Substitutions in a minibinder against a Knr4/Smi1-like protein

The target is a bacterial Knr4/Smi1-like domain-containing protein.

Target sequence: METIPANSELNWEFVEPLNEKALSGLEERLKIGFSDAFKDFVKRSNYGFSQWRSFVVGNKSYTFKHVLNFNLEGLFIDFMQSLKEWLEPEEIIFANDGYGGYYLLNTATDVVLFLDTDDGSKHALLHLKMFLKKLESRG

Starting binder sequence: MSEARRYRRARRLARRIARVVVRAVRVARENGGDPDAVEYLRAVLVNLGIPDEVIEEVLEEVA

Every structure and outcome described here is a computed prediction, and none is a laboratory measurement.

1. The first variant combines V44→M, N47→L and G49→E. In the starting binder, V44 rests on target L75, N47 touches target L72 and hydrogen-bonds to the backbone of target N69, and the backbone of G49 bonds to target K65. Predicted affinity worsens, and the starting design is kept. No reliable bound arrangement emerges, so lost hydrogen bonds are only a possible cause.

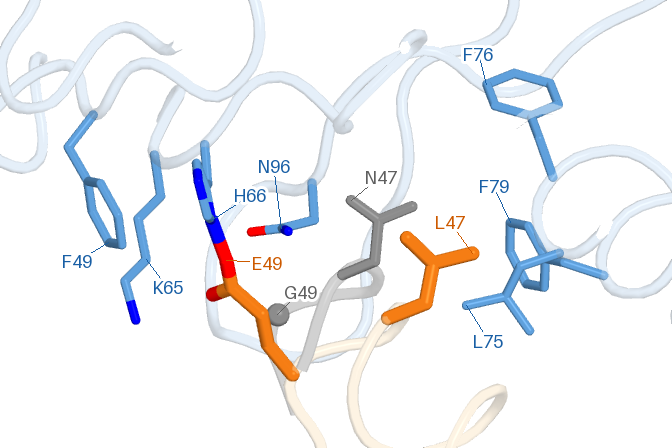
N47→L and G49→E near target K65, H66 and F79, with old side chains gray, new ones orange and target residues blue. The close-ups each come from a single predicted structure, whose polar contacts are dashed; some don't hold up in repeat predictions, and the text doesn't count them.

2. Y40→E, A43→E and L48→V alter the binder's second helix. Y40 contacts target L75 and D78, A43 touches target L75, and L48 lies against target F79 and Y102. The result is predicted to bind about as tightly as the starting design and is not adopted. The binder shifts: E40 has no lasting partner, E43 nears the like charge of target E16, and V48 meets target L75 and F79. New contacts, including a salt bridge from binder R23 to target D78, may offset the losses.

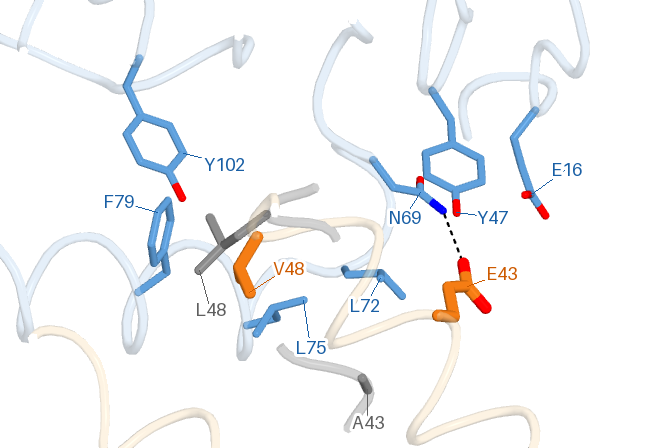
L48→V and A43→E with target E16, L75, F79 and Y102.

3. R6→L replaces an arginine of the binder's first helix that leans on target Y99. Predicted affinity is diminished relative to the starting design. The binder can no longer be placed with confidence, which suggests that leucine lacks the reach or polarity useful beside this tyrosine.

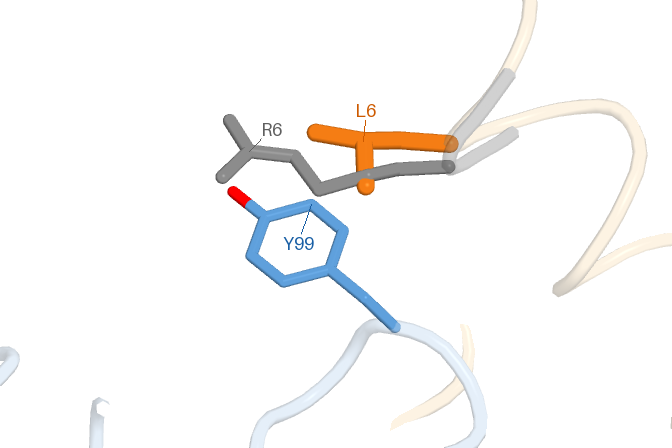
R6→L beside target Y99.

4. G49→Q adds a side chain in the loop after the binder's second helix, where the glycine backbone bonds to target K65. The computed verdict is weaker binding. No dependable complex forms, and here the glycine substitution alone is responsible. The loop may need a backbone conformation or a close approach that glycine allows most easily.

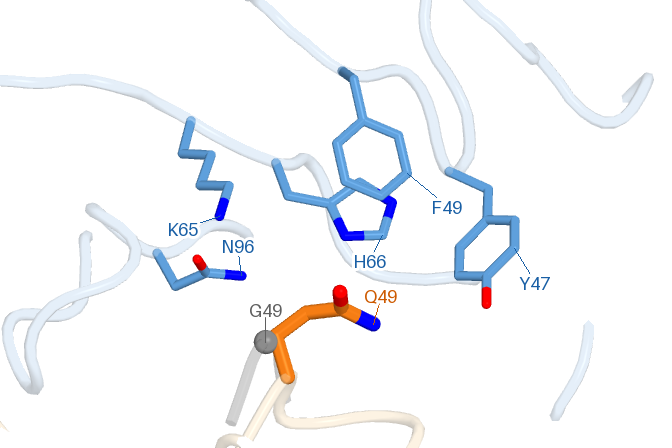
G49→Q with target K65, H66 and N96.

5. Y7→R, A43→E and G49→P come together. Binder Y7 has no regular partner, A43 touches target L75, and G49 bonds to target K65. Against the target, this variant is predicted to perform worse than the starting design. Its placement is uncertain. Proline restricts the backbone and lacks an amide hydrogen, so it may distort the loop, though the other substitutions could contribute.

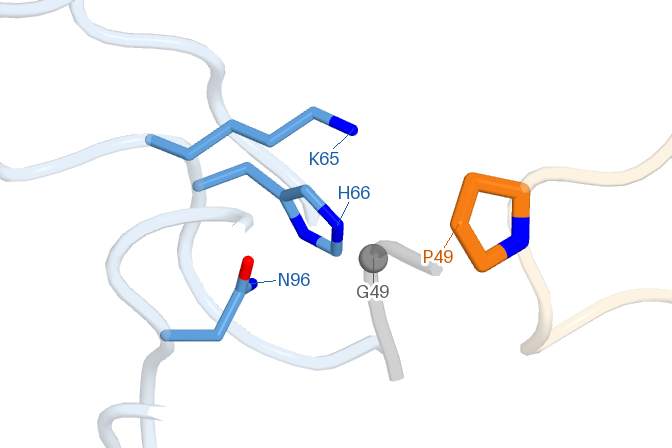
G49→P, laid onto the earlier design's pose, near target K65, H66 and N96.

6. The next substitutions are R9→N, I17→W and N47→W. Binder R9 forms a salt bridge with target D116, I17 grazes target S82, and N47 bonds to the backbone of target N69. With these in place, the binder is expected to underperform the starting design. It finds no convincing position, perhaps because a charge pair disappears just as two bulky rings need room.

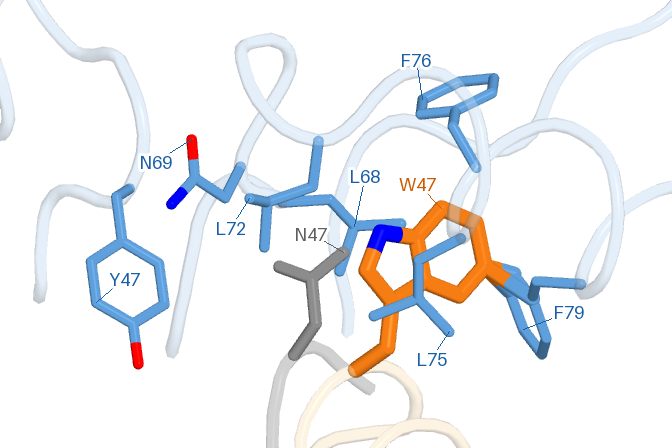
N47→W among target L68, N69, L72 and F79.

7. R12→A, Y40→L and L48→I involve both binder helices. R12 pairs with target D118, Y40 contacts target L75 and D78, and L48 meets target F79 and Y102. Predicted affinity is roughly maintained, and the starting design stays. A12 loses the salt bridge and L40 keeps only target L75, while I48 preserves the leucine's contacts. The polar interactions of R12 and Y40 therefore seem dispensable in this combination.

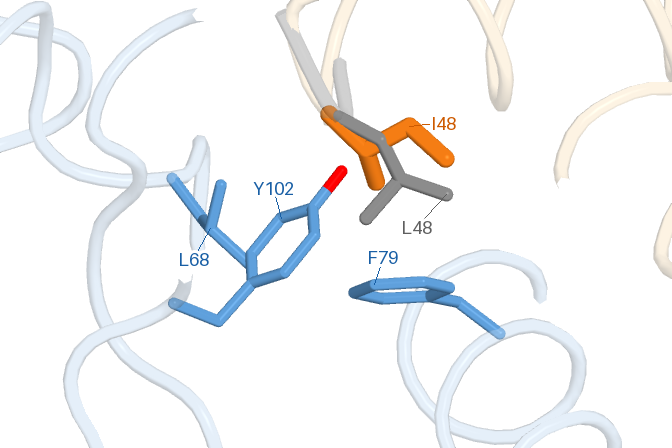
L48→I with target L68, F79 and Y102.

8. G49→Y puts an aromatic ring on the binder loop residue whose backbone bonds to target K65. The resulting design is predicted to be a looser binder than the starting one. Its bound geometry is unresolved. Since tyrosine and glutamine each do harm alone, the likely problem is the loss of glycine itself.

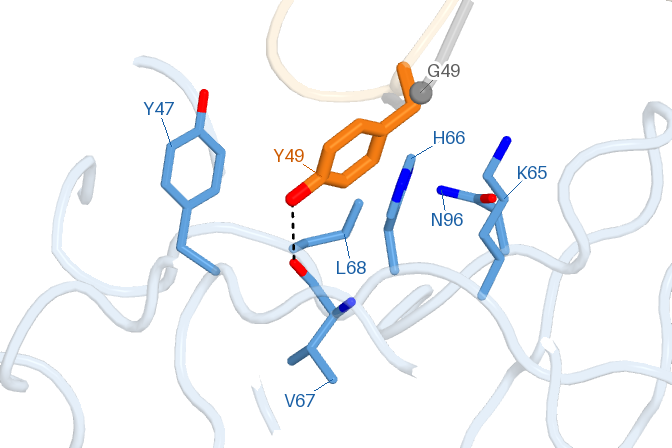
G49→Y near target Y47, K65, H66 and N96.

9. L48→A shortens the binder side chain lying against target F79 and Y102 at the end of the second helix. Predicted affinity is greatly improved, and this becomes the best design so far. A48 still touches F79 and keeps the backbone hydrogen bond to Y102. On the first helix, binder R6 and R9 gain hydrogen bonds to the backbones of target G98 and Y99, respectively, and binder R16 reaches target L83. The smaller side chain probably lets both helices settle more favorably.

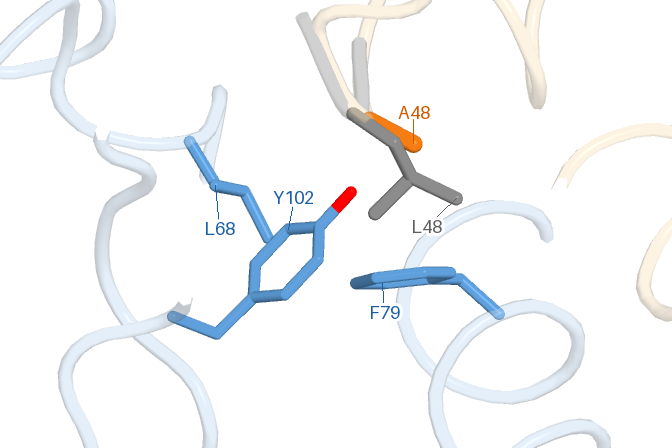
L48→A with target L68, F79 and Y102.

10. With A48 carried forward, V20→Y enlarges a residue of the binder's first helix that touches target Q81 and S82. The computed verdict is essentially steady binding, and valine is retained. The tyrosine extends to target D78, but binder R6 loses its bond to target G98, so gain and loss may cancel.

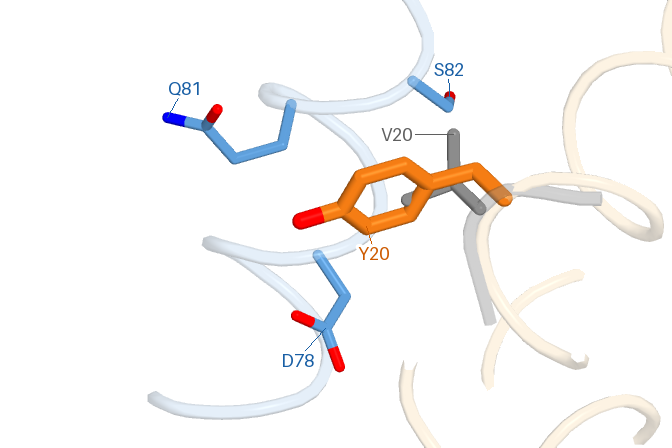
V20→Y beside target D78, Q81 and S82.

11. R9→A and R12→L accompany V46→L. The two binder arginines form salt bridges with target D116 and D118, respectively, while V46 only brushes target Y47 and H66. The variant is predicted to perform far worse than the best design so far. Both bridges vanish, as does the bond from R9 to target Y99, and L46 remains peripheral. Because variant 7 tolerates losing R12, R9 is the likelier cause, although it is not isolated.

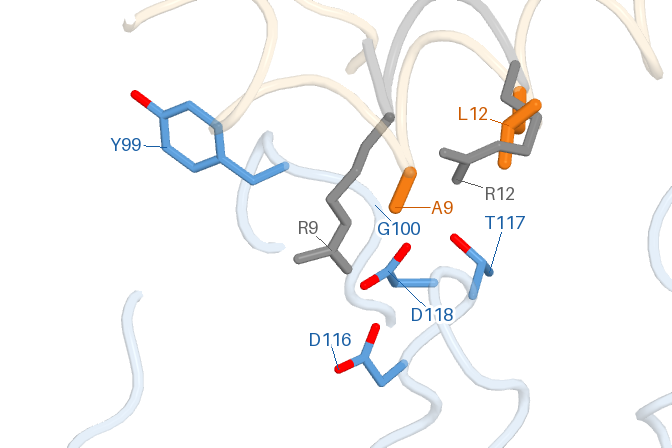
R9→A and R12→L with target Y99, D116 and D118.

12. L13→W changes a leucine of the binder's first helix that sits against target Y102 and T117. With tryptophan in place, the binder is predicted to fall far short of the best design so far. No trustworthy docking remains. The indole is plausibly too large for this space and holds the helix away.

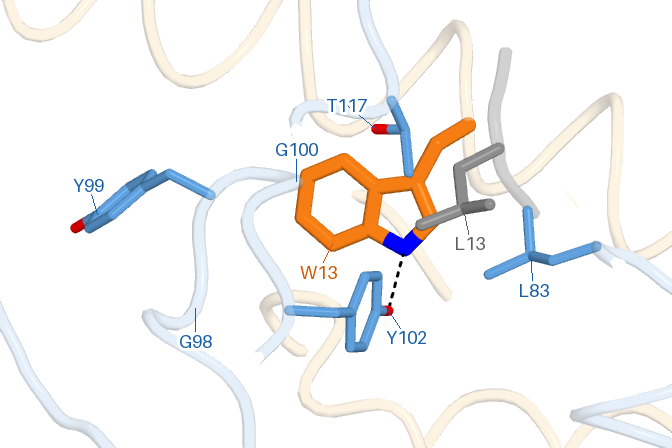
L13→W among target L83, Y102 and T117.

13. Y40→E, N47→Q and A48→F all lie on the binder's second helix. Y40 contacts target G74, L75 and D78, N47 bonds to target N69, and A48 touches target F79. Predicted affinity worsens sharply, and the contacts cannot be assigned reliably. Phenylalanine may crowd the site where alanine is favored, but its effect cannot be separated from the others.

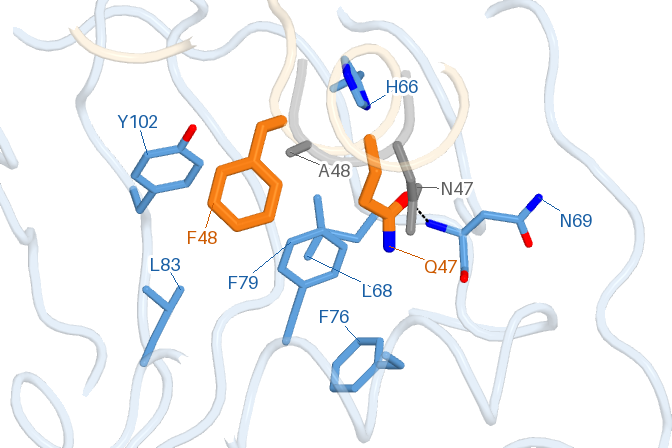
N47→Q and A48→F with target N69, F79 and Y102.

14. Y40→E and N47→Q now join A48→L, which restores the original leucine. The replaced binder residues again face target L75, N69 and F79, respectively. This is predicted to be a much looser binder than the best design so far, again without a well-defined complex. Undoing the gain of variant 9 probably explains much of the decline.

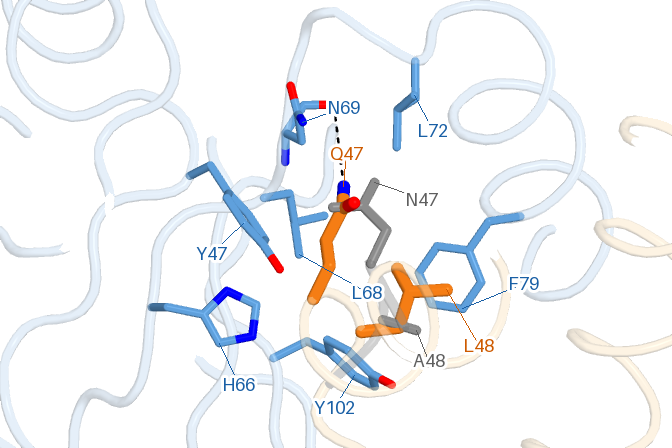
N47→Q and A48→L with target N69, F79 and Y102.

15. N47→Q alone adds a methylene to the binder amide that bonds to the backbone of target N69. Predicted affinity is diminished versus the best design so far. Glutamine keeps that bond and also touches target L68, yet binder R6, R9 and R16 lose the contacts gained in variant 9. The longer side chain seems to preserve its own interaction at the expense of the other helix's fit.

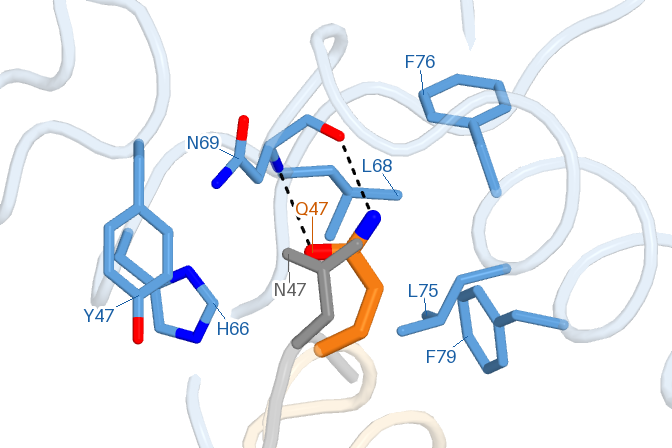
N47→Q near target L68, N69 and F79.

16. R6→I, R9→A and A48→S are combined. Binder R6 contacts target G98 and Y99, R9 engages target Y99, D116 and D118, and A48 rests on target F79. The computed verdict is much weaker binding, with no settled placement. Removing both arginines probably loosens the first helix, and a serine hydroxyl may suit the target's phenyl ring poorly.

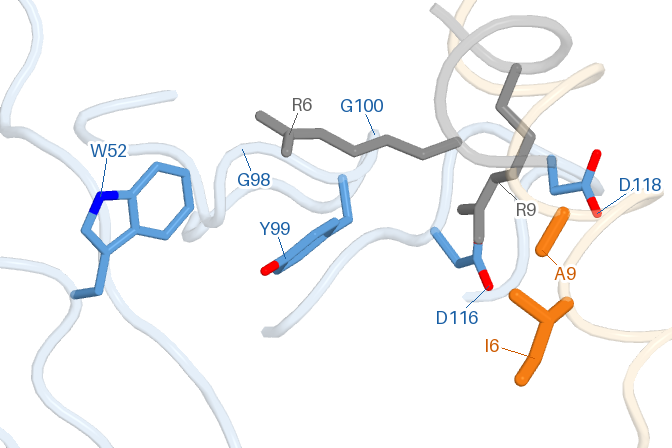
R9→A and R6→I, laid onto the earlier design's pose, near target G98, Y99, D116 and D118.

17. R9→H, N47→L and G49→E replace the binder's partners for target D116, N69 and K65, respectively. Against the target, the variant is expected to perform far worse than the best design so far. H9 hydrogen-bonds to target D118, L47 nestles among target L72, L75, F76 and F79, and E49 forms a salt bridge with target K65. These plausible contacts apparently cannot replace the original salt bridge and the hydrogen bonds involving backbone atoms.

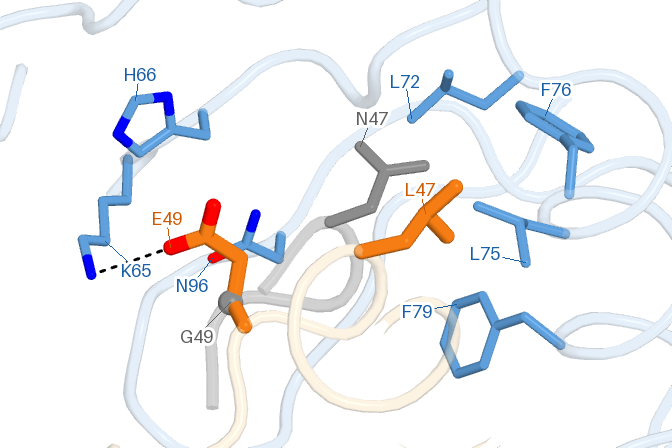
N47→L and G49→E with target K65, L72, L75, F76 and F79.

18. I17→G, V20→L and V44→L alter the binder's nonpolar face. I17 touches target F79, V20 meets target Q81 and S82, and V44 covers target L75 and F79. With these in place, the binder is predicted to underperform the best design so far by a wide margin. G17 makes no lasting contact, L20 adds target D78, and L44 trades target L75 for D78. Glycine may both leave a cavity and destabilize the helix, though no variant tests it alone.

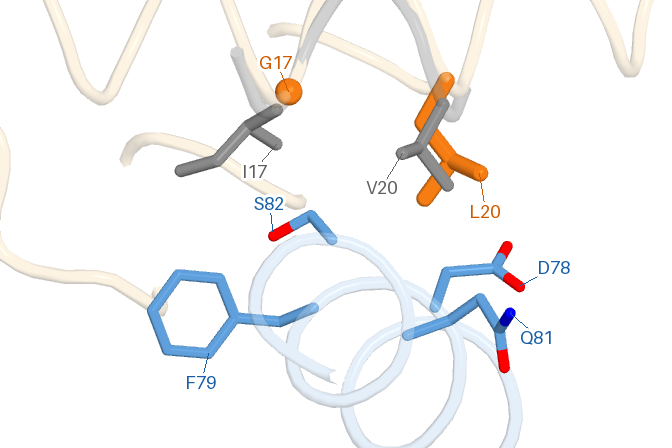
V20→L and I17→G with target D78, F79, Q81 and S82.

19. L13→V, V20→Y and I50→L are made together. Binder L13 lies against target Y102 and T117, V20 touches target Q81 and S82, and loop residue I50 has no consistent partner. Predicted affinity improves, and all three are kept. V13 meets target L83 and T117, Y20 adds target D78, and L50 skims the surface around target G98. Binder Y7 now reaches target Y99, and R9 gains a salt bridge with target D97, although binder R6 loses its bond to G98. V20→Y alone is neutral, so the gain probably involves the smaller residue at 13, the reshaped one at 50, or the combination.

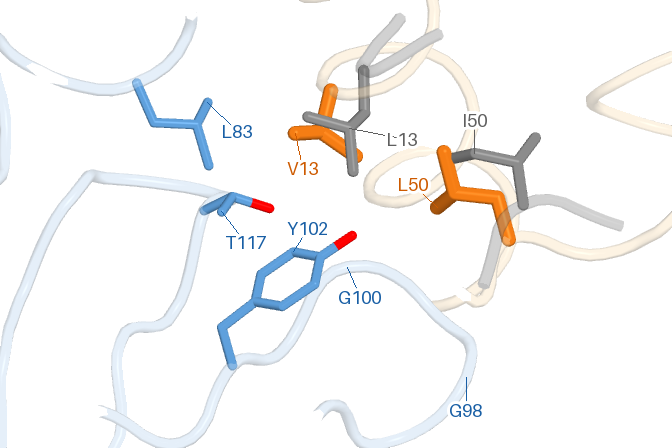
L13→V and I50→L with target L83, G98, Y102 and T117.

The best design overall is variant 19, carrying L13→V, V20→Y, L48→A and I50→L. It is predicted to bind far better than the starting design, with a confidently modelled interface.

Final binder sequence: MSEARRYRRARRVARRIARYVVRAVRVARENGGDPDAVEYLRAVLVNAGLPDEVIEEVLEEVA

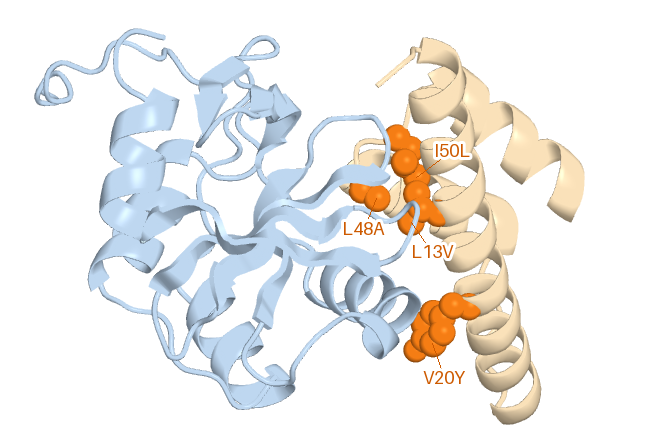
The whole final complex, with the target pale blue, the binder pale orange and side chains that differ from the start as orange spheres.

The predictions favor a binder whose first helix presents arginines to the target's loops. Binder R6 lies on target Y99, and R9 bridges target D97 and D116 while bonding to the Y99 backbone. Binder R16 pairs with target E85 and R12 with target D118, though R12 appears less essential.

Around target L75, F79, L83 and Y102, the predictions favor compact nonpolar side chains: alanine at binder position 48 above all, supported by V13, I17 and V44. Beside these, asparagine at binder position 47 and glycine at 49 hold the hydrogen bonds to target N69 and K65. Binder positions 20 and 40 appear more permissive. The substitutions to avoid are those that replace G49 or N47, remove R6 or R9, put tryptophan at 13, or return bulk to 48.